# Antibody variants against a DUF3240 domain-containing protein

The target is a DUF3240 domain-containing protein from Marinilabiliaceae: MKLLIAITVAEYRERLQEFFSEHQVSYYNEIETKGMRKIEKQHRLGNWFGKQTMGVDNITFIAFVGNEQADGLLENLLQCKAEMPQCNINAYVIDVEKGV

The starting antibody Fv, numbered sequentially along each chain: VH: QVQLVQSGAEVKKPGASVKVSCKASGYKFTIFRIHWVRQAPGQGLEWMGYIDPQDGTTNYHQNFKDRVTMTRDTSISTAYMELSRLRSDDTAVYYCARQFPFGKHASPLAPWGQGTTVTVSS VL: DIVMSQSPSSLSASVGDRVTITCKSSQSLYDSDSKENYLAWYQQKPGKSPKLLIYWASNSYMGVPDRFSGSGSGTDFTLTISSLQPEDFATYYCQQSYSGPTFGQGTKLEIK

Modelled complex:
């Protein structure tokens, strides 16, 4: 069993939902997240409570899938990113050691 | 590089069958459907159906349903289209094409094979 | 089947011209869940297989020159070539993928 984590900008929510439907992922969780990037240069003279971070509204999908299913999903997304400049989806697979 | 390479040209008599092969390379063959599209001389493109290489599931256009059989051999990453009871109006170039990643099952097609000319003449 | 009608059937144009080709479907290709229009454009040169140019109405496939663009929604779609080049002599097809795929009859583009 694998945990699939897919992260995309919020505007791609419906596209990723459709992707899961087409690949028979019927159970998943959606989590509204912010993608954060720390700016390395900080303004010392502007040291006030406002922090120098960049936030992007993302949606994170979490699904538990079979091993072959996970491999197929990742391969499809990899091919999508190679052939479609607009495919802005990052995905990762983690082994599930234990669960209830 | 993603590529589909088809078998060579065929000349057949009416009533015979033809089996065209389509060998895929540069990607995992089992995760994308293979579509078959034909083009009669001087005519447009006509969709015939697809096969899902993972489980062999097929979907045929109604016009070909009784005469077409689509199969695959996953061990050599090859799809096949067999058309039986050939008629002179089956003379055409037959293309295989890979279903585009991401989206509904009736997605755009890329890449295409080079085409296989089938000539049916008495 | 969804019927796809292209216009014009053929045209002649000069290098550097802006060319538009239209495609009309017998029913809407818009899917409210995905918010996409399932319409593609292909280029086919004589003796060659079709090549994908535009997918989902307006997205360029990899390696397609910037002069090719797609627009439209629902039932009415347009392929535009902003500055015609000699290598753009070809026949162009639209294709719906909302249901079992069907193609337009083609538009033959001849360069003067």
């Amino acid at each position: 069993m694998k945990l699939l984590i897919a992260i995309t900008v919020a505007e791609y929510r419906e596209r990723l939902q459709e992707f899961f439907s087409e690949h028979q992922v019927s159970y998943y969780n959606e989590i509204e997240t912010k993608g954060m990037r720390k700016i390395e240069k900080q303004h010392r003279l502007g040291n006030w409570f406002g922090k120098q971070t960049m936030g992007v509204d993302n949606i994170t999908f979490i699904a538990f899938v079979g091993n072959e299913q996970a491999d197929g999903l990742l391969e499809n997304l990899l091919q999508c990113k190679a052939e479609m400049p607009q495919c802005n989806i990052n995905a990762y697979v983690i082994d599930v050691e234990k669960g209830v | 590089q993603v590529q589909l390479v088809q078998s060579g040209a065929e000349v057949k008599k009416p009533g015979a069958s033809v089996k065209v092969s389509c060998k895929a390379s540069g990607y995992k063959f089992t995760i994308f459907r293979i579509h078959w599209v034909r083009q009669a001389p001087g005519q447009g493109l006509e969709w015939m159906g697809y096969i899902d290489p993972q489980d062999g599931t097929t979907n045929y256009h109604q016009n070909f349903k009784d005469r077409v059989t689509m199969t695959r051999d996953t061990s050599i990453s090859t799809a096949y289209m067999e058309l039986s009871r050939l008629r002179s109006d089956d003379t055409a170039v037959y293309y295989c094409a890979r279903q585009f990643p991401f989206g509904k099952h009736a997605s755009p097609l890329a890449p295409w094979g080079q085409g296989t000319t089938v000539t049916v003449s008495s | 089947d969804i019927v796809m009608s292209q216009s014009p059937s053929s045209l002649s144009a000069s290098v550097g011209d802006r060319v538009t080709i239209t495609c009309k479907s017998s029913q809407s290709l818009y899917d409210s869940d995905s918010k996409e229009n399932y319409l593609a454009w292909y280029q086919q040169k004589p003796g060659k297989s079709p090549k994908l140019l535009i997918y989902w109405a307006s997205n360029s496939y990899m390696g397609v020159p910037d002069r090719f663009s797609g627009s439209g929604s629902g039932t009415d779609f347009t392929l535009t070539i902003s500055s015609l080049q000699p290598e753009d002599f070809a026949t162009y097809y639209c294709q719906q993928s909302y249901s079992g795929p069907t193609f337009g009859q083609g538009t033959k583009l001849e360069i003067k």

Every structure and effect described here is computed by a predictive model, not measured.

## Heavy P101L and light D33R

What happens when leucine replaces a CDR-H3 proline and arginine replaces a CDR-L1 aspartate?

Predicted affinity is about the same, so the starting design remains the current lead. Heavy L101 still rests against target C80 but trades Q79 for N76. Light R33 settles against target E14, and light D31 no longer sits near the like-charged target E18. Together these shifts bring no clear gain.

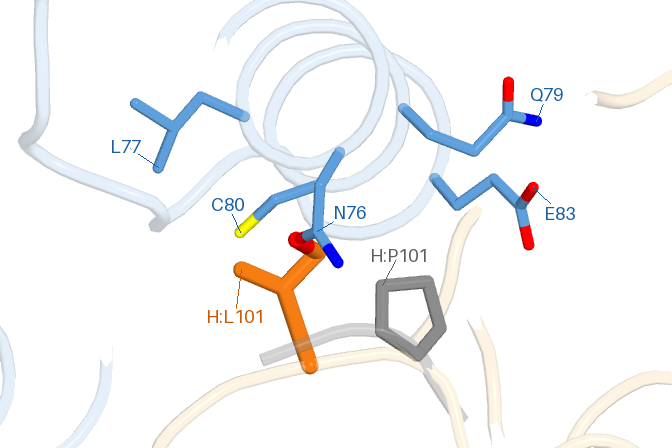
Heavy P101L, with the old side chain gray, the new one orange, and target N76, L77, Q79, C80 and E83 blue. Dashes in these pictures mark polar contacts in a single prediction; only those that persist from model to model count as bonds in the text.

## Heavy F32K and light S34K

How does the design fare with a new lysine in both CDR-H1 and CDR-L1?

It comes out level in the prediction, and neither edit is kept. Light K34 forms a salt bridge with target E18, which serine only grazes. Heavy K32, however, gives up the phenylalanine's packing against target N76 and Q79. A gain in one loop may cancel a loss in the other.

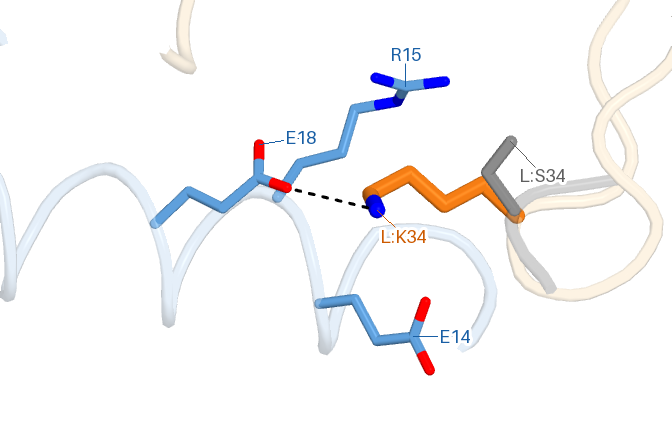
Light S34K with target E14, R15 and E18, the old binder overlaid on the new pose.

## Light Y61F

What is the effect of removing the hydroxyl from this CDR-L2 tyrosine?

The variant is predicted to bind far worse and is set aside. Light Y61 lies against target E83 and hydrogen-bonds to it. Phenylalanine cannot make that bond, which may contribute, but the variant's modelled complex is too uncertain to confirm a cause.

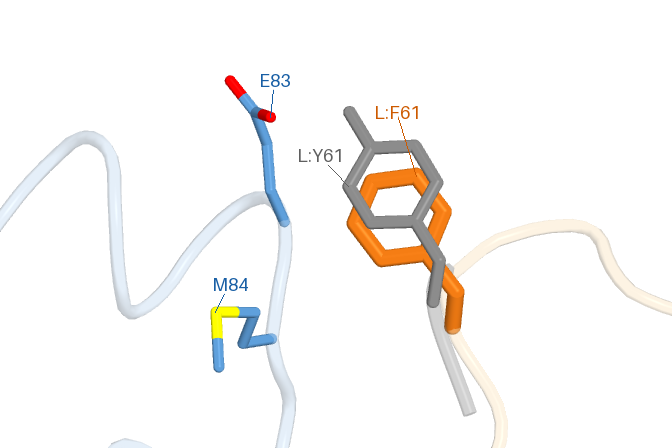
Light Y61F with target E83 and M84.

## Heavy A106K

What follows when a small CDR-H3 alanine becomes a long, positive lysine?

Predicted affinity is higher, and this variant becomes the current lead. Alanine has no consistent contact with the target, and lysine only brushes target E22, so direct contacts explain little. Longer-range attraction to the acidic target helix carrying E14, E18 and E22 is a plausible reason.

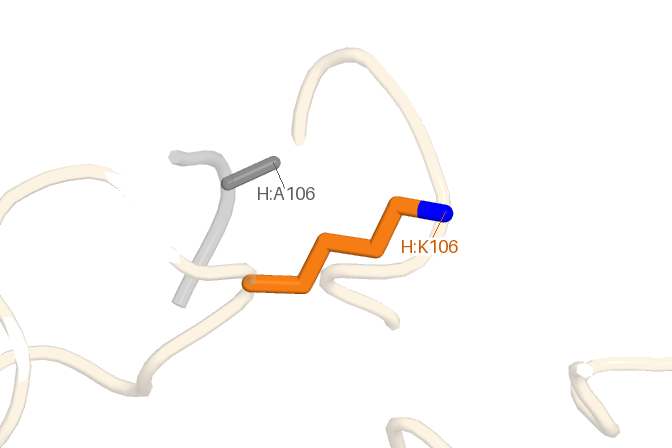
Heavy A106K, the old binder overlaid on the new pose, with no target residue near enough to draw.

## Heavy H105R

How does arginine compare with histidine at the neighboring CDR-H3 position?

The two are about even in the prediction, and histidine stays. Heavy H105 packs against target E22 and makes a backbone hydrogen bond to it. Arginine keeps the packing and exchanges that bond for salt bridges to target E18 and E22. Exposed salt bridges may barely repay the cost of displacing water and ordering a flexible side chain.

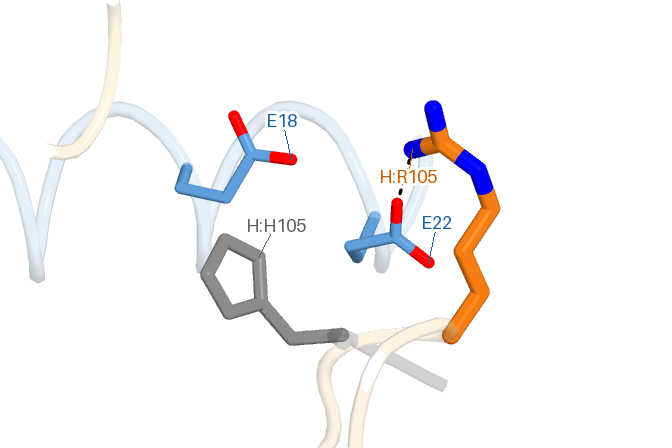
Heavy H105R with target E18 and E22.

## Heavy K104I and light Y61A

What comes of pairing an isoleucine in CDR-H3 with an alanine in CDR-L2?

Predicted binding hardly changes, and the current lead stands. Heavy I104 keeps the lysine's contact with target E22, adds a backbone hydrogen bond there and reaches H23. Light Y61 only skims target E83 in this lead, and alanine skims P85 instead. The tyrosine may matter less in this setting, or the isoleucine may offset its loss.

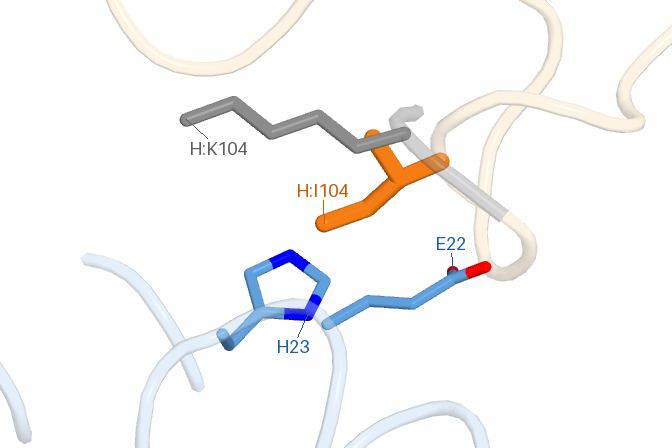
Heavy K104I with target E22 and H23.

## Light Y61E

What does glutamate do at that same CDR-L2 position?

It is computed to be unfavorable and is dropped. Like the tyrosine, it makes only glancing contact with target E83, and it also grazes P85. Repulsion between the two glutamates could be responsible, although charge cannot explain the earlier phenylalanine result.

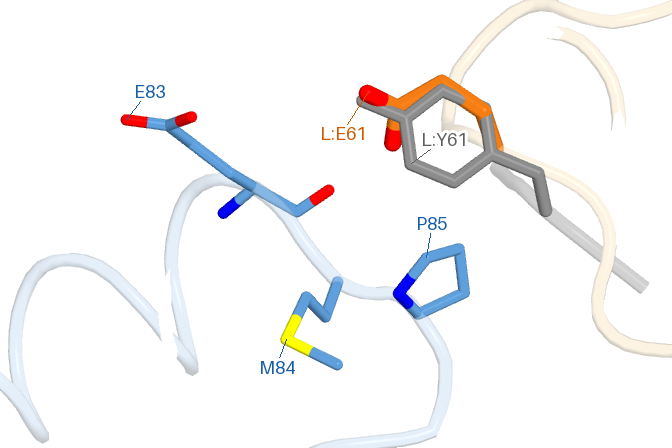
Light Y61E with target E83, M84 and P85.

## Heavy K106N

How does the prediction respond when this CDR-H3 lysine becomes a shorter, neutral asparagine?

Predicted affinity is far lower, so lysine stays. Heavy K106 has only marginal contact with target E22, and the asparagine variant cannot be placed reliably on the target. The contacts do not account for so large a drop, but the result fits a role for positive charge here.

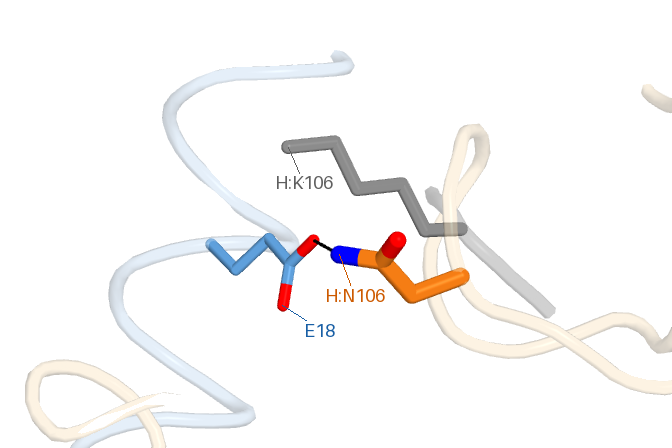
Heavy K106N with target E18.

## Light D31R and D33K

What happens when two CDR-L1 charges switch from negative to positive?

The variant is predicted to bind better, and both edits enter the current lead. Both aspartates sit close to target E18, acid against acid. Light R31 now packs against E18 and forms a salt bridge with it, while light K33 just reaches target E14 and E18. Turning repulsion into attraction probably explains the gain, though neither edit is tested alone.

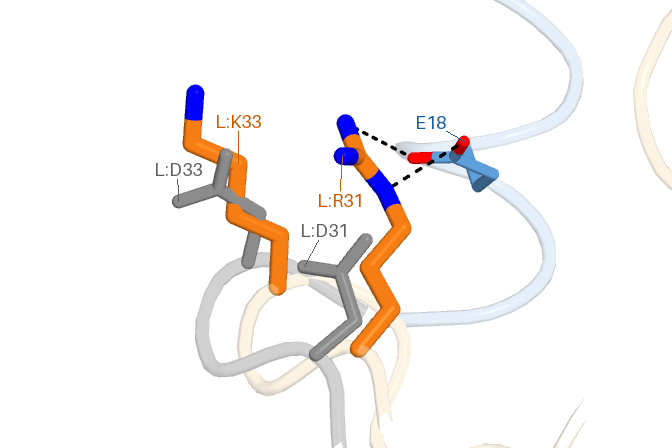
Light D31R and D33K with target E18.

## Heavy F102V

How does valine compare with phenylalanine in the middle of CDR-H3?

It comes out far behind in the prediction and is not kept. Heavy F102 nestles among target R15, L16, F19, L77, C80, M84 and I89, with a backbone hydrogen bond to N76. Valine retains only the packing with F19 and C80. It is hydrophobic too, but apparently too small to fill this largely nonpolar pocket between helices.

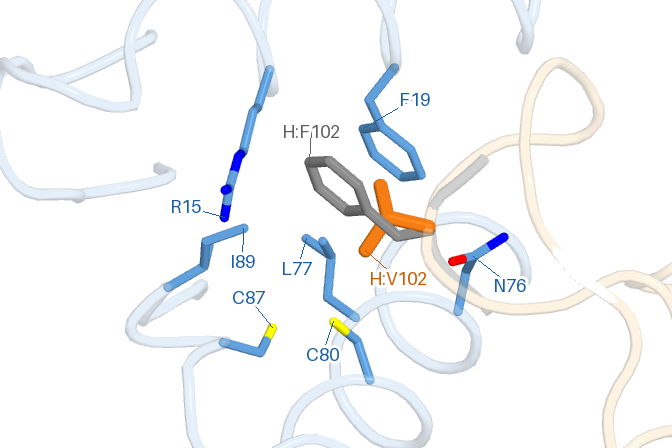
Heavy F102V with target R15, F19, N76, L77, C80, C87 and I89.

## Light Y55E

What is the result of exchanging a framework tyrosine for glutamate?

The edit is computed to be strongly unfavorable, and tyrosine stays. Its ring lies against target M84, whereas the glutamate variant yields no trustworthy arrangement to inspect. A charged carboxylate is probably a poor partner for the nonpolar methionine.

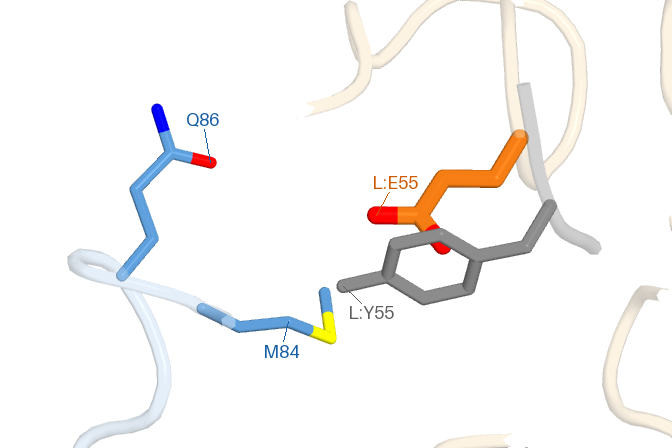
Light Y55E with target M84 and Q86.

## Heavy H105Y and light K35G

Where does a variant with tyrosine in CDR-H3 and glycine in CDR-L1 rank?

It falls far behind the current lead in the prediction and is discarded. Heavy Y105 loses the histidine's packing and backbone hydrogen bond with target E22, and light G35 loses the lysine's packing and salt bridge with target E14. The binder also shifts on the target. Two holds on the same helix disappear together, so either edit could be responsible.

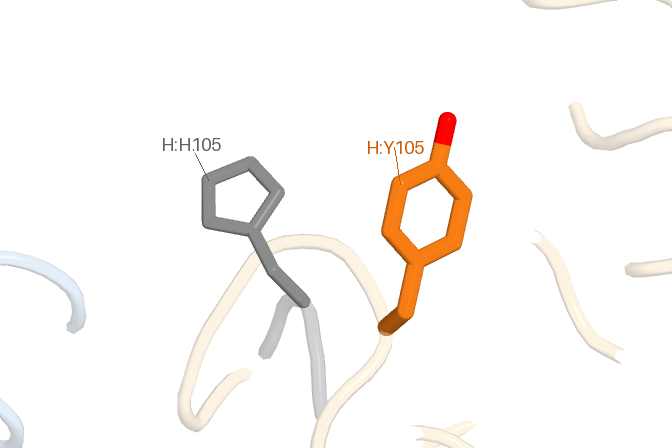
Heavy H105Y, the old binder overlaid on the new pose, with no target residue near enough to draw.

## Heavy F102V and light K35R

What happens when the CDR-H3 valine comes with a lysine-to-arginine edit in CDR-L1?

Predicted affinity is much lower, and the current lead is unchanged. Light R35 preserves the packing and salt bridge with target E14, but heavy V102 now touches only target F19. Since valine alone also causes a large predicted loss, the underfilled pocket is the likely cause.

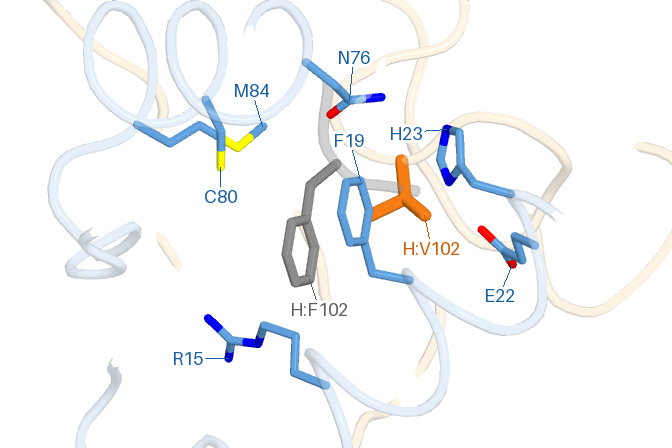
Heavy F102V with target R15, F19, E22, H23, N76, C80 and M84.

## Heavy Y27R and H105Q

How do arginine in CDR-H1 and glutamine in CDR-H3 fare together?

The pair is predicted to bind far worse and is left behind. Heavy R27 keeps the tyrosine's contact with target Q79 and adds a salt bridge to E75. Nearby, though, heavy K28 leaves target E75, and heavy F32 leaves target N76 and Q79. Heavy Q105 also loses the histidine's hold on target E22. These losses seem to outweigh the new bridge, with each edit's share unknown.

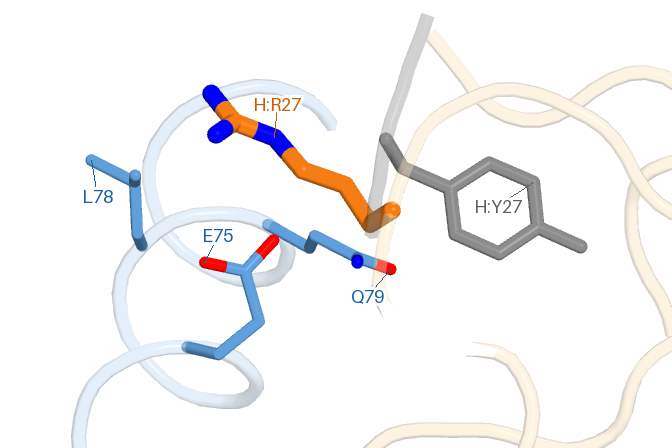
Heavy Y27R with target E75, L78 and Q79.

## Heavy G103F

What does an aromatic ring do in place of a CDR-H3 glycine?

The variant comes out ahead in the prediction and becomes the current lead. Glycine grazes target E22 and H23, and phenylalanine only grazes H23 and N76, so its own contacts do not explain the gain. Elsewhere, light Y38 gains a hydrogen bond to target E18 and light M62 meets target P85, while light Y61 lets go of target E83. Replacing the flexible glycine may steady the loop and adjust how the antibody sits.

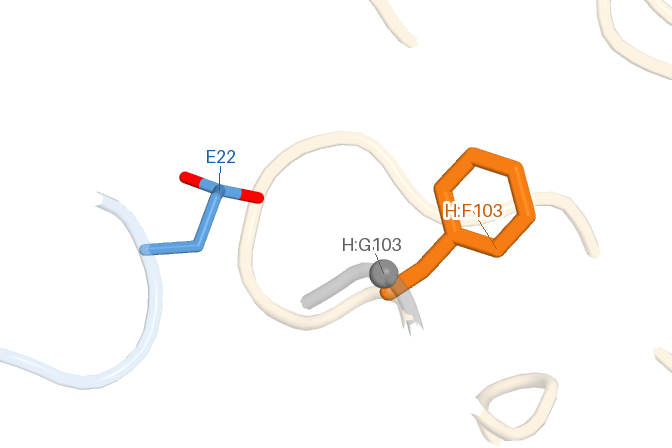
Heavy G103F with target E22.

## Heavy R98K and K106V

What follows when CDR-H3 trades an arginine for lysine and a lysine for valine?

The combination is computed to be highly unfavorable and is not adopted. Heavy K98 keeps the salt bridge to target E83. In this lead, heavy K106 packs against target E22 and makes a backbone hydrogen bond to it, whereas valine scarcely reaches it. Light R31 and Y38 also lose their bonds to target E18. The earlier asparagine result points to K106V, though R98K may contribute.

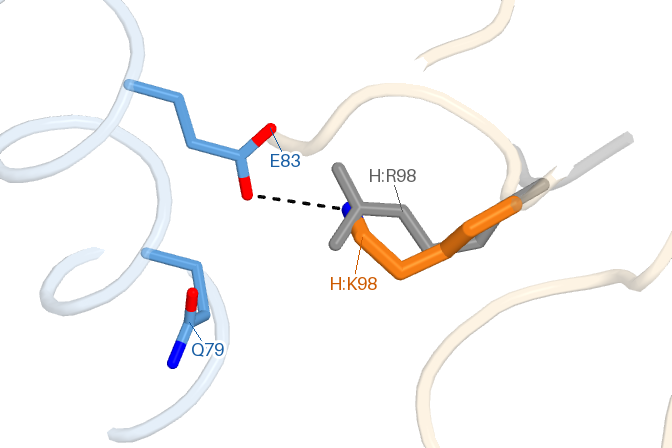
Heavy R98K with target Q79 and E83.

## Light Y55L

How does leucine compare with the framework tyrosine?

Predicted affinity is essentially unchanged, and tyrosine is retained. Leucine still packs against target M84 but lacks the hydrogen bond to Q86. Taken with the glutamate result, this suggests that nonpolar contact matters more here than the hydroxyl.

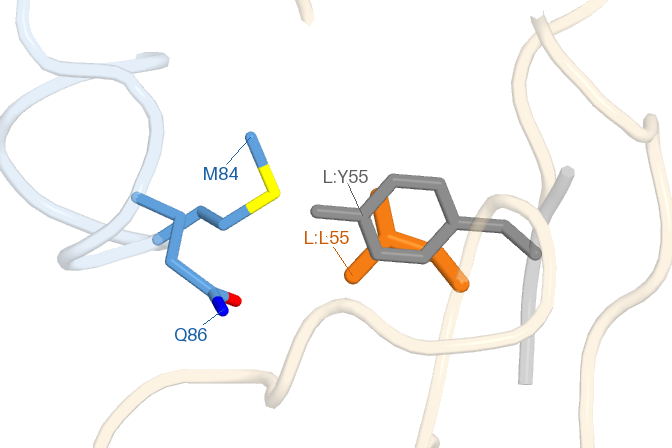
Light Y55L with target M84 and Q86.

## Heavy G103F and A106K with light D31R and D33K

The best design of the series carries these four edits, has a confidently modelled interface and is predicted to bind far better than the start.

Its sequence: VH: QVQLVQSGAEVKKPGASVKVSCKASGYKFTIFRIHWVRQAPGQGLEWMGYIDPQDGTTNYHQNFKDRVTMTRDTSISTAYMELSRLRSDDTAVYYCARQFPFFKHKSPLAPWGQGTTVTVSS VL: DIVMSQSPSSLSASVGDRVTITCKSSQSLYRSKSKENYLAWYQQKPGKSPKLLIYWASNSYMGVPDRFSGSGSGTDFTLTISSLQPEDFATYYCQQSYSGPTFGQGTKLEIK

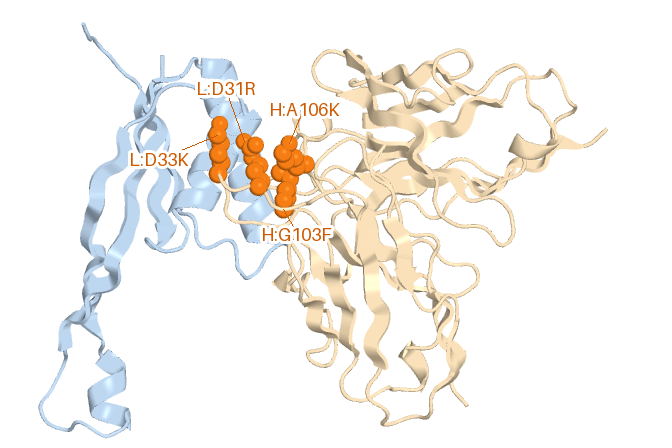
The whole final complex, with the target pale blue, the binder pale orange and the side chains that differ from the start as orange spheres.

## What this target wants from a binder

The predictions favor a large hydrophobic anchor, phenylalanine at heavy 102, in the pocket lined by target L16, F19, L77, C80 and I89. Light 55 needs a nonpolar surface against target M84, which tyrosine or leucine supplies. Phenylalanine is preferred to glycine at heavy 103, perhaps for loop shape. Heavy F32 against target N76 and Q79, and heavy R98 paired with target E83, support the modelled interface.

Along the acidic target helix bearing E14, E18 and E22, the predictions favor lysine at heavy 106 and basic residues at light 31 and 33. They also appear to favor keeping a basic residue at light 35, and histidine or arginine at heavy 105 to hold target E22.

They weigh against shrinking the anchor, neutralizing heavy 106 and placing acids at light 55 or 61 or near target E18. Light 61 gives mixed results, so tyrosine is the cautious choice there. An extra salt bridge does not ensure higher predicted affinity, especially when existing packing is lost with it.